Q: What is the target?

A: It is 5-formyltetrahydrofolate cyclo-ligase, an enzyme of folate metabolism, from Pseudomonadota. All structures and binding effects discussed here are predicted by computation, not measured.

Q: The target sequence is: MKPDNKKELLRKEMKKKRSSLDNAARNEKSRKIIETLCRTKEFEQSNTVFCYVSYMDEVETNLVINHILRNNLKLYVPKIINNEEMIAIRLSNLSDLEPDKIGILTPKTGEILLEPIDVVITPGLGFTRKCERLGYGRGYYDRWFSKNSVKTKIGVAFEIQITDNLPVEKTDVPMDMLITEKNTINMQ

The starting binder, a nanobody, is: QVQLQESGGGLVQAGGSLRLSCAASGTILRVNAMGWYRQAPGKERELVAGILDSGVTSYADSVKGRFTISRDNAKNTVYLQMNSLKPEDTAVYYCAVRVLLRGRRGYTGYYWGQGTQVTVSS

Predicted structure:
């Protein structure tokens, strides 16, 4: 089986696992993940964070986003520009968020990134205990990491998204650490 | 490792124009982003305009329609054309660049210019 076909089958499997969480479970597990994240030294020492705005079945990021804004930290969020490019764009007020073409909240306008990022909070469909990441199939984060060095790449996931069998390609970028509702895994 | 050469500031009457430039040189593999911040007396530094290597731009609301950012990738140079200048545009303008450094796999450097005074008289 070609690597692309293996990844697509695994993506379908991981989507099913994630969608099996009901709203109450997703909310509670997300809260535990975010509480753990906010207590890490990597996050505590950060001034500038790039964090996705959670969509559908993802680990919910509303709590960490609110934390960042309340504590006057700098927050950048993803904005999809085209089929190949995602940028980090400054978010200062939640009221600036509007749905894009597929329903993901992002600001219409904002400052592009010209400063270092301390922490990236990274979504995915699946992760391994080696902090390898399976994305949604568009390669946005892997390409973004190829153009942007960051101090710490943190994957956030539910424990059911942990897998042992992930086809890895040369262009795939692993996380530095992974946080689930049950575990914190450091790559190093 | 990277040097920035800024030019183009000065004194101008309201309604006038200035063009700022900033050239990046050194151990650069690629300039991923370039832009201009400004800091007026008694105010915090703000991003005025920025441009990515892909051509995506951003502008502060206060300068939209009056300022135009552009870049010359062959010269690693960014330009800020400032038209219809107002006294509230008076500030020190700082070039900022984000570069991928030659000889260091995946290493991104961030560099700031020394600043260029722009003064707009009424």
């Amino acid at each position: 089986m070609k690597p692309d076909n293996k990844k697509e089958l695994l993506r379908k499997e991981m989507k099913k696992k994630r969608s099996s969480l009901d709203n109450a479970a997703r909310n509670e597990k997300s809260r535990k993940i975010i509480e753990t994240l906010c207590r890490t030294k990597e996050f505590e020492q950060s001034n500038t964070v790039f964090c996705y705005v959670s969509y559908m079945d993802e680990v919910e990021t509303n709590l960490v986003i609110n934390h960042i804004l309340r504590n006057n930290l700098k927050l950048y969020v993803p904005k999809i520009i085209n089929n190949e490019e995602m940028i980090a764009i400054r978010l200062s007020n939640l009221s600036d968020l509007e749905p894009d073409k597929i329903g993901i909240l992002t600001p219409k306008t904002g400052e592009i990134l010209l400063e270092p990022i301390d922490v990236v909070i990274t979504p995915g469909l699946g992760f391994t205990r080696k902090c390898e990441r399976l994305g949604y199939g568009r390669g946005y984060y892997d390409r973004w990491f190829s153009k942007n060095s960051v101090k710490t790449k943190i994957g956030v996931a539910f424990e059911i998204q942990i897998t042992d069998n992930l086809p890895v390609e040369k262009t795939d970028v692993p996380m530095d650490m992974l946080i689930t509702e049950k575990n914190t895994i450091n790559m190093q | 490792q990277v040097q920035l050469q800024e030019s183009g500031g000065g004194l101008v009457q309201a309604g006038g124009s200035l063009r700022l430039s900033c050239a990046a040189s050194g151990t650069i593999l690629r300039v991923n982003a370039m832009g201009w911040y400004r800091q007026a007396p008694g105010k915090e530094r703000e991003l005025v305009a920025g441009i990515l290597d892909s051509g995506v731009t951003s502008y502060a609301d206060s300068v939209k329609g009056r300022f135009t950012i552009s870049r010359d990738n062959a010269k690693n140079t960014v330009y800020l054309q400032m038209n219809s200048l107002k006294p509230e545009d008076t500030a020190v303008y700082y070039c900022a660049v984000r570069v991928l450094l030659r000889g260091r796999r995946g290493y991104t450097g961030y560099y700031w210019g020394q600043g260029t005074q722009v003064t707009v008289s009424s």

Where do they meet?

A: The site comprises the target's strand residues I81, E85 and I87, a loop from T109 to P116, and a helix end running into a loop, S146 to S149. All three nanobody CDRs and some framework residues touch it. Numbering is sequential along each chain, not by an antibody scheme. Each round changes the template, meaning the best binder so far.

Q: The first round is A33H, in CDR1, where the alanine rests on the target's L114. What happens?

A: It ranks far lower, and no reliable bound arrangement emerges. There are no new contacts to interpret, but histidine may be too large or polar to sit against that leucine.

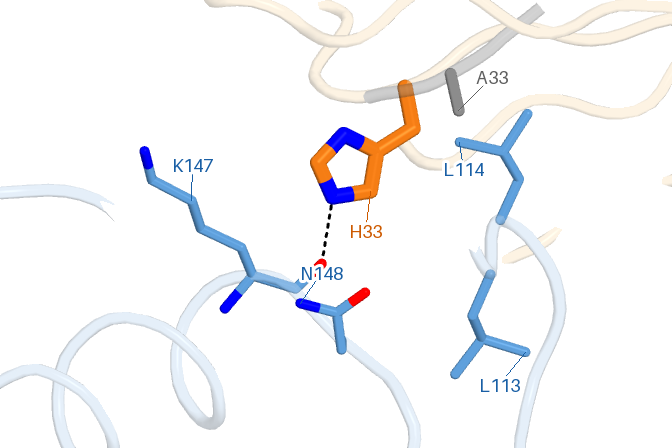
A33H beside target L113, L114, K147 and N148, with the old side chain gray, the new one orange and target residues blue. In every panel, a dashed line is a polar contact in that particular model; only those that persist from model to model count as bonds in the text.

Q: What about R98G with T108L, in CDR3? R98 hydrogen-bonds to the target's L113 backbone and N148, and T108 to its S149.

A: The pair is expected to hurt. G98 only grazes target L114, while L108 lies against K147, N148 and S149 without hydrogen bonds. Losing those bonds is a plausible cause, though the two changes cannot be separated here.

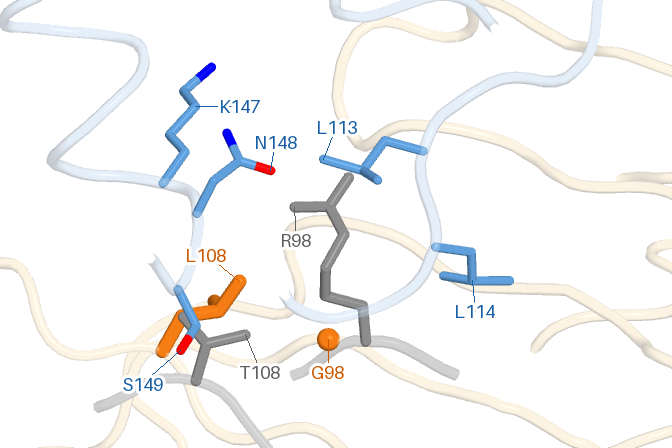
R98G and T108L with target L113, L114 and K147 to S149.

Q: And M34F, in CDR1? The methionine hardly reaches target L114.

A: Predicted binding is improved, and M34F joins the template. F34 has just as little contact, but binder R98 gains a hydrogen bond to the target's L114 backbone. The effect may be indirect, since this position usually points into the nanobody's core and supports its loops.

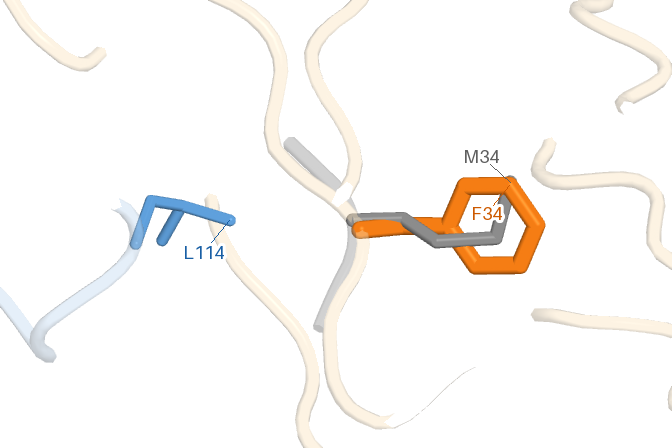
M34F near target L114.

Q: In CDR2, L52 sits against the target's I87 and I112. How does L52F fare?

A: It is predicted to be strongly deleterious. The binder cannot be placed with confidence, so the reason is a guess: a rigid ring may not fit where leucine meets the isoleucines.

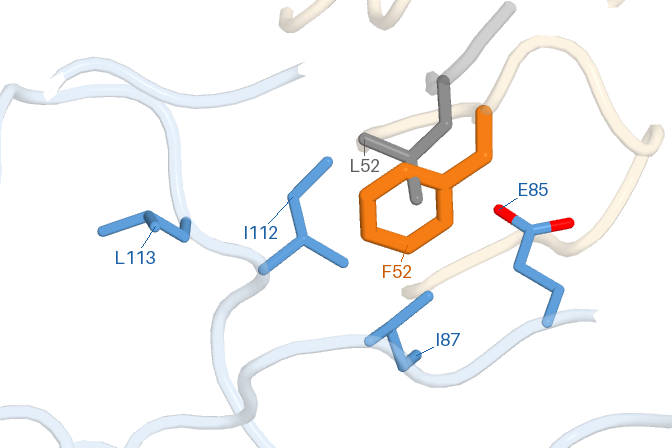
L52F with target E85, I87, I112 and L113.

Q: What does L52W do at that same contact with I87 and I112?

A: It too ranks far lower, with no dependable pose. Both aromatic replacements are hydrophobic, which suggests that size and shape matter here as well as oiliness.

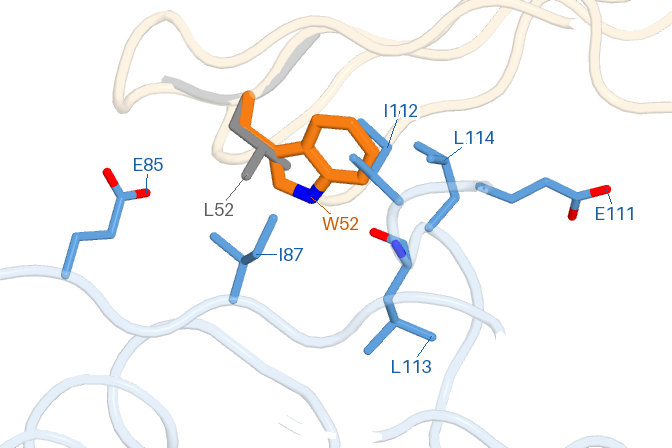
L52W laid onto the earlier design's pose, near target E85, I87 and E111 to L114.

Q: In the template, R98 hydrogen-bonds to the target's L114 backbone and leans on N148. What about R98K?

A: It ranks higher and is carried forward. K98 hydrogen-bonds to the target's L113 backbone and N148. Nearby, binder Y110 gains packing and a hydrogen bond at target S149, while binder T108 trades the S149 backbone for that of K147. Lysine's smaller charged tip may let CDR3 settle more comfortably.

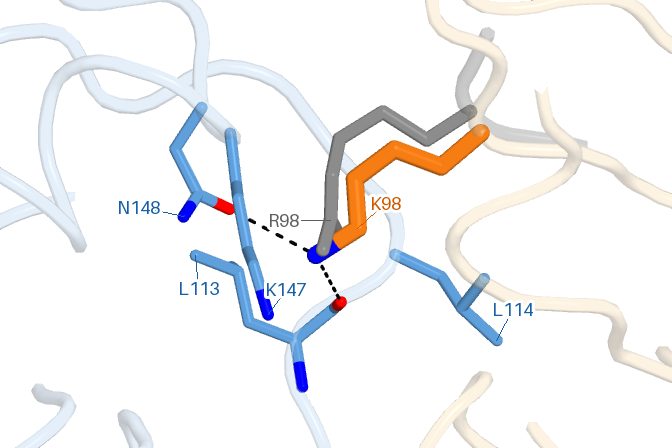
R98K among target L113, L114, K147 and N148.

Q: Next come G35S and T108L together. G35, in CDR1, skims target L114, while T108 touches K147 and N148 and hydrogen-bonds to the K147 backbone.

A: Predicted binding is greatly reduced. S35 presses on target L114, and L108 spreads over S146 to S149 without the hydrogen bond. Binder A33 and Y37 lose L114, and L52 loses target I87. The added bulk may shift the binder off its hydrophobic contacts, but neither change can be blamed alone.

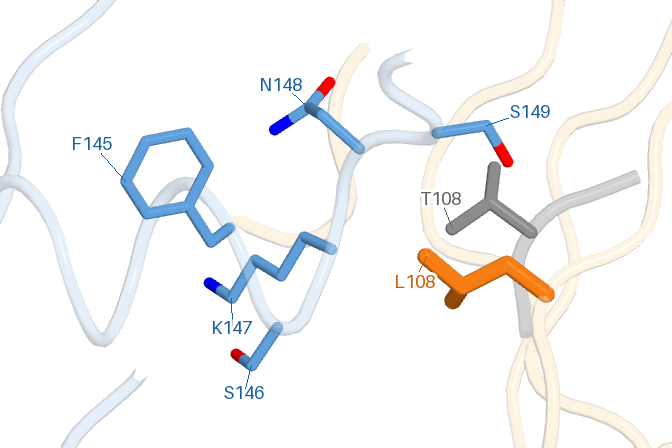
T108L beside target F145 to S149.

Q: Y110, in CDR3, lies against target L114, E115, P116 and S149, and hydrogen-bonds to the S149 backbone. What does Y110I do?

A: It is expected to hurt badly. I110 keeps E115 and P116 but loses L114 and S149, and binder A33 also comes off L114. Isoleucine probably cannot span this patch, and it has no hydroxyl to offer.

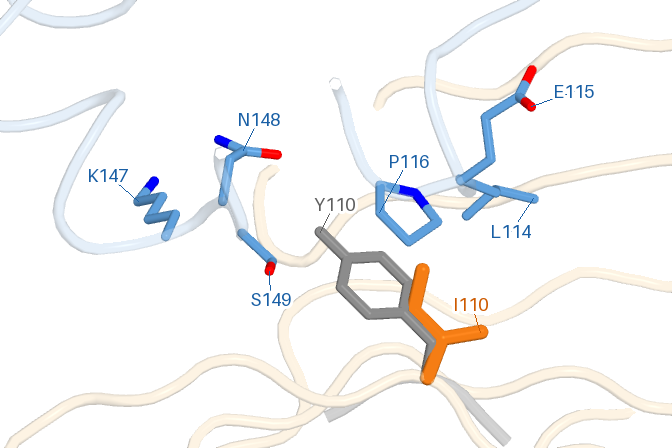
Y110I with target L114 to P116 and K147 to S149.

Q: How about F34Y, where the phenylalanine only brushes target L114?

A: It is predicted to be about neutral, so the template keeps F34. Tyrosine makes the same marginal contact, and its hydroxyl seems to add nothing at the interface.

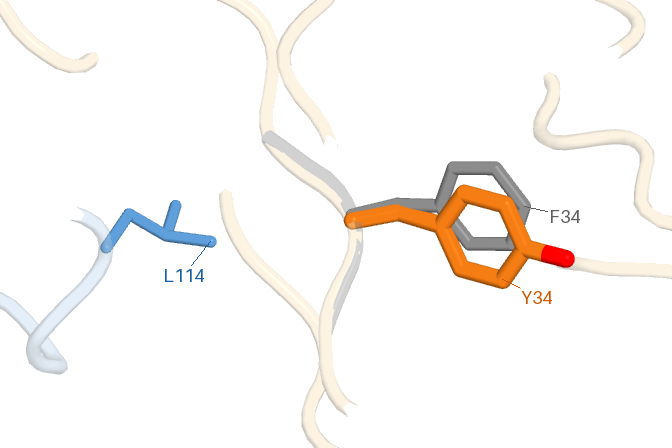
F34Y near target L114.

Q: What if Y110E replaces the tyrosine that links the target's L114 loop to S149?

A: The design ranks far lower. E110 still touches target E115 and P116 and hydrogen-bonds to S149, but loses L114. A polar link apparently cannot replace the ring, and a negative charge beside E115 may add a penalty.

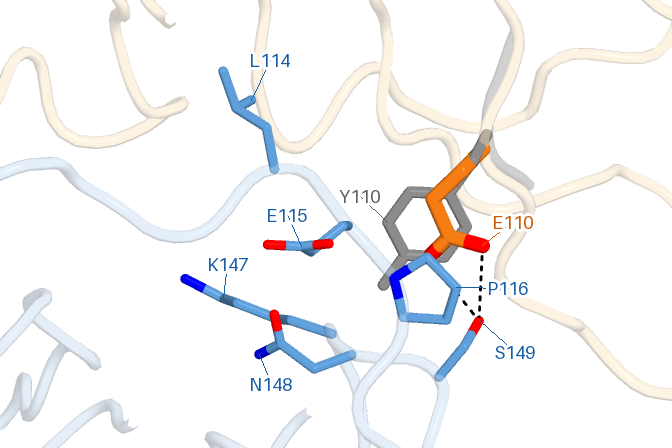
Y110E with target L114 to P116 and K147 to S149.

Q: G50, in CDR2, makes only faint contact with target I112 and L114. What comes of G50N?

A: Predicted binding is sharply reduced. N50 lies against target I112 and hydrogen-bonds to its backbone, yet binder L47, L52 and V56 lose their contacts with target L114, I87 and I81, respectively. The likely lesson is that new hydrogen bonds need not repay the hydrophobic packing they disturb.

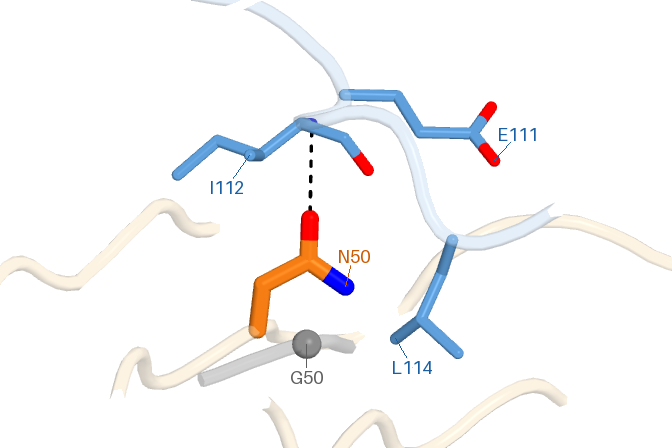
G50N beside target E111, I112 and L114.

Q: And K98G? The lysine bonds to the target's L113 backbone and N148.

A: That is predicted to be highly deleterious. G98 has no lasting target contact, and binder Y110 loses its hold on target S149. This suggests that a long side chain at 98 both supplies hydrogen bonds and helps position the tyrosine. Glycine may also loosen the loop.

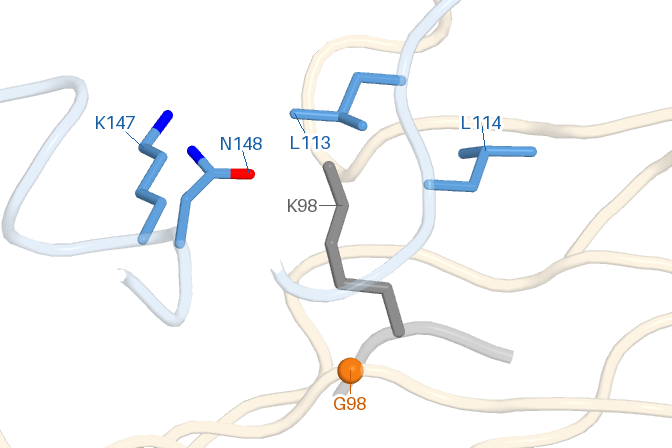
K98G among target L113, L114, K147 and N148.

Q: R30, in CDR1, just reaches target K147. Does R30K matter?

A: Predicted binding is essentially unchanged, and R30 stays. K30 makes no consistent contact with the target. Swapping one positive residue for another at the rim probably alters little.

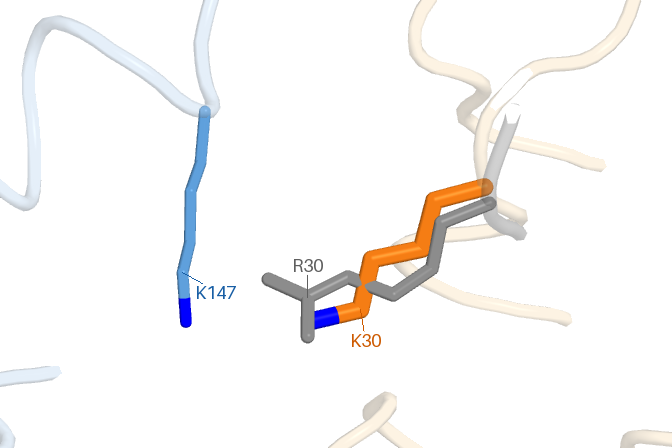
R30K near target K147.

Q: What about V56A, in CDR2, where the valine touches target I81?

A: It ranks lower. A56 has no stable contact, and nothing is gained elsewhere. Alanine is presumably too short to reach the isoleucine.

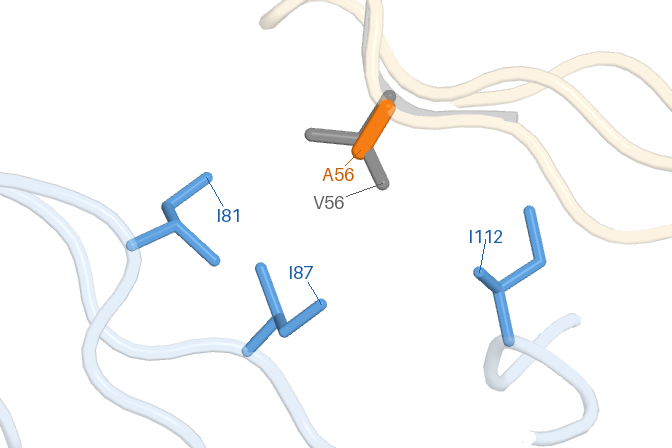
V56A with target I81, I87 and I112.

Q: How does Y110V do, given the tyrosine's contacts with target L114 to P116 and S149?

A: It is expected to hurt severely. Of those partners V110 keeps only P116, and binder T108 loses its bond to target K147 and its contact with N148. Like isoleucine, valine seems to lack the reach.

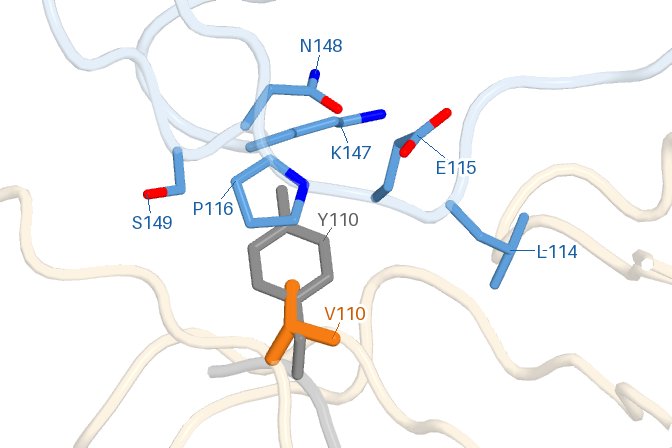
Y110V with target L114 to P116 and K147 to S149.

Q: Now N32L with T108V. N32, in CDR1, scarcely meets target K147, while T108 bonds to the K147 backbone and rests on K147 and N148.

A: The pair is predicted to be beneficial, and both changes enter the template. L32 now lies against target K147, and V108 keeps K147 and N148 without the hydrogen bond. Lysine has a long hydrocarbon stem, which may suit nonpolar neighbours, and valine preserves threonine's shape. Which change supplies the gain is unknown.

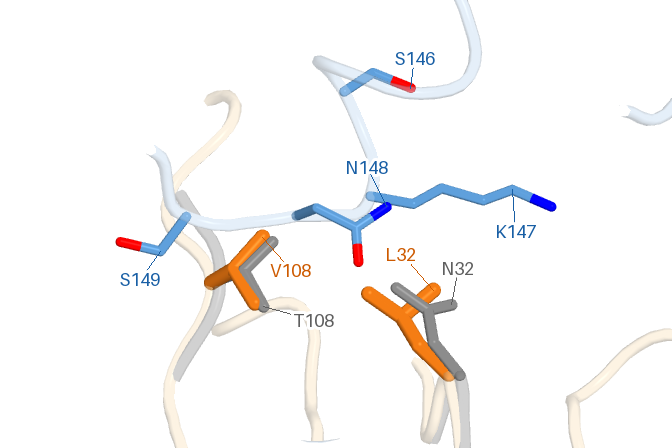
N32L and T108V beside target S146 to S149.

Q: In this template, Y110 still covers target L114 to P116 and bonds to the S149 backbone. What does Y110R do?

A: It ranks far lower. R110 hydrogen-bonds to the target's L114 backbone and touches E115 and P116, but gives up S149. Binder A33 loses L114, and S54 loses its bond to target E85. Length alone seems no substitute for tyrosine's flat ring and hydroxyl.

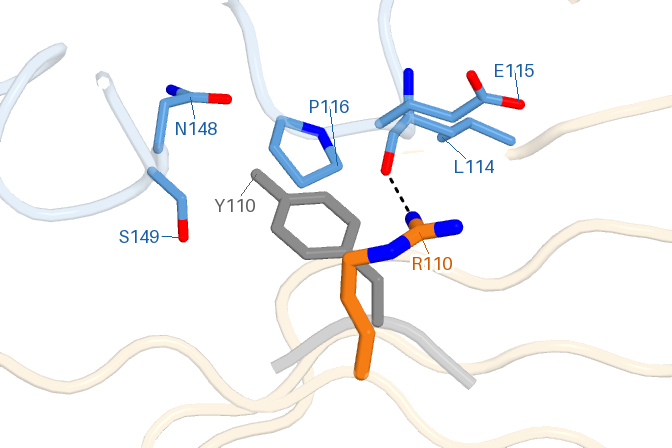
Y110R with target L114 to P116, N148 and S149.

Q: What about I51W with V108D? I51, in CDR2, lightly touches target I112, and V108 sits on K147 and N148.

A: Predicted binding is much reduced. W51 only grazes target I112 and L114, while D108 moves to S149 and bonds to its backbone. Binder Y110 loses its own bond there, A33 loses target L114, and S54 loses target E85. Aspartate may compete with the tyrosine, or tryptophan may distort CDR2, and this round cannot tell which.

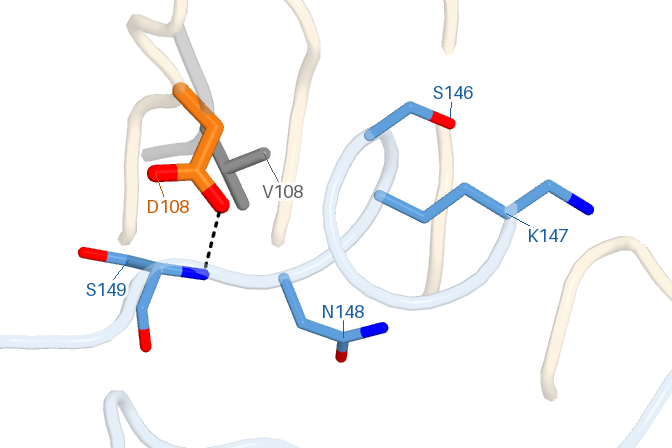
V108D beside target S146 to S149.

Q: Which design is best overall?

A: The one carrying N32L, M34F, R98K and T108V. It ranks far higher than the start, and its interface is predicted with confidence. Its sequence is: QVQLQESGGGLVQAGGSLRLSCAASGTILRVLAFGWYRQAPGKERELVAGILDSGVTSYADSVKGRFTISRDNAKNTVYLQMNSLKPEDTAVYYCAVKVLLRGRRGYVGYYWGQGTQVTVSS

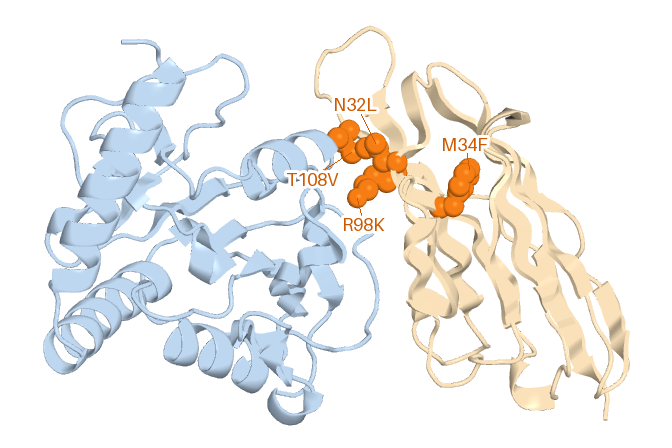
The whole final complex, with the target pale blue, the binder pale orange and side chains that differ from the start as orange spheres.

Q: What does this target want from a binder?

A: The predictions favor a close hydrophobic fit around the target's I112 and L114, extending to I81 and I87. On the binder, that means small A33 and framework L47 against L114, leucine at 52 against I87 and I112, and valine rather than alanine at 56 to reach I81. Binder S54 and S58 add hydrogen bonds to target E85 and the I112 backbone, though neither they nor L47 are varied here.

In CDR3, they favor tyrosine at 110, bridging the target's L114 loop and S149, and lysine at 98, bonding to target N148. Around target K147, they favor binder L32 and V108 as a pair. An aromatic residue at 34 is expected to help despite making little contact, and position 30 accepts either arginine or lysine.

They disfavor histidine at 33, asparagine at 50, aromatic rings at 52, glycine at 98, and isoleucine, valine, glutamate or arginine at 110. G35S, I51W and leucine or aspartate at 108 appear only in lower-ranking pairs, so the case against each is less certain. Across the site, the predictions favor keeping the existing packing over adding hydrogen bonds that displace it.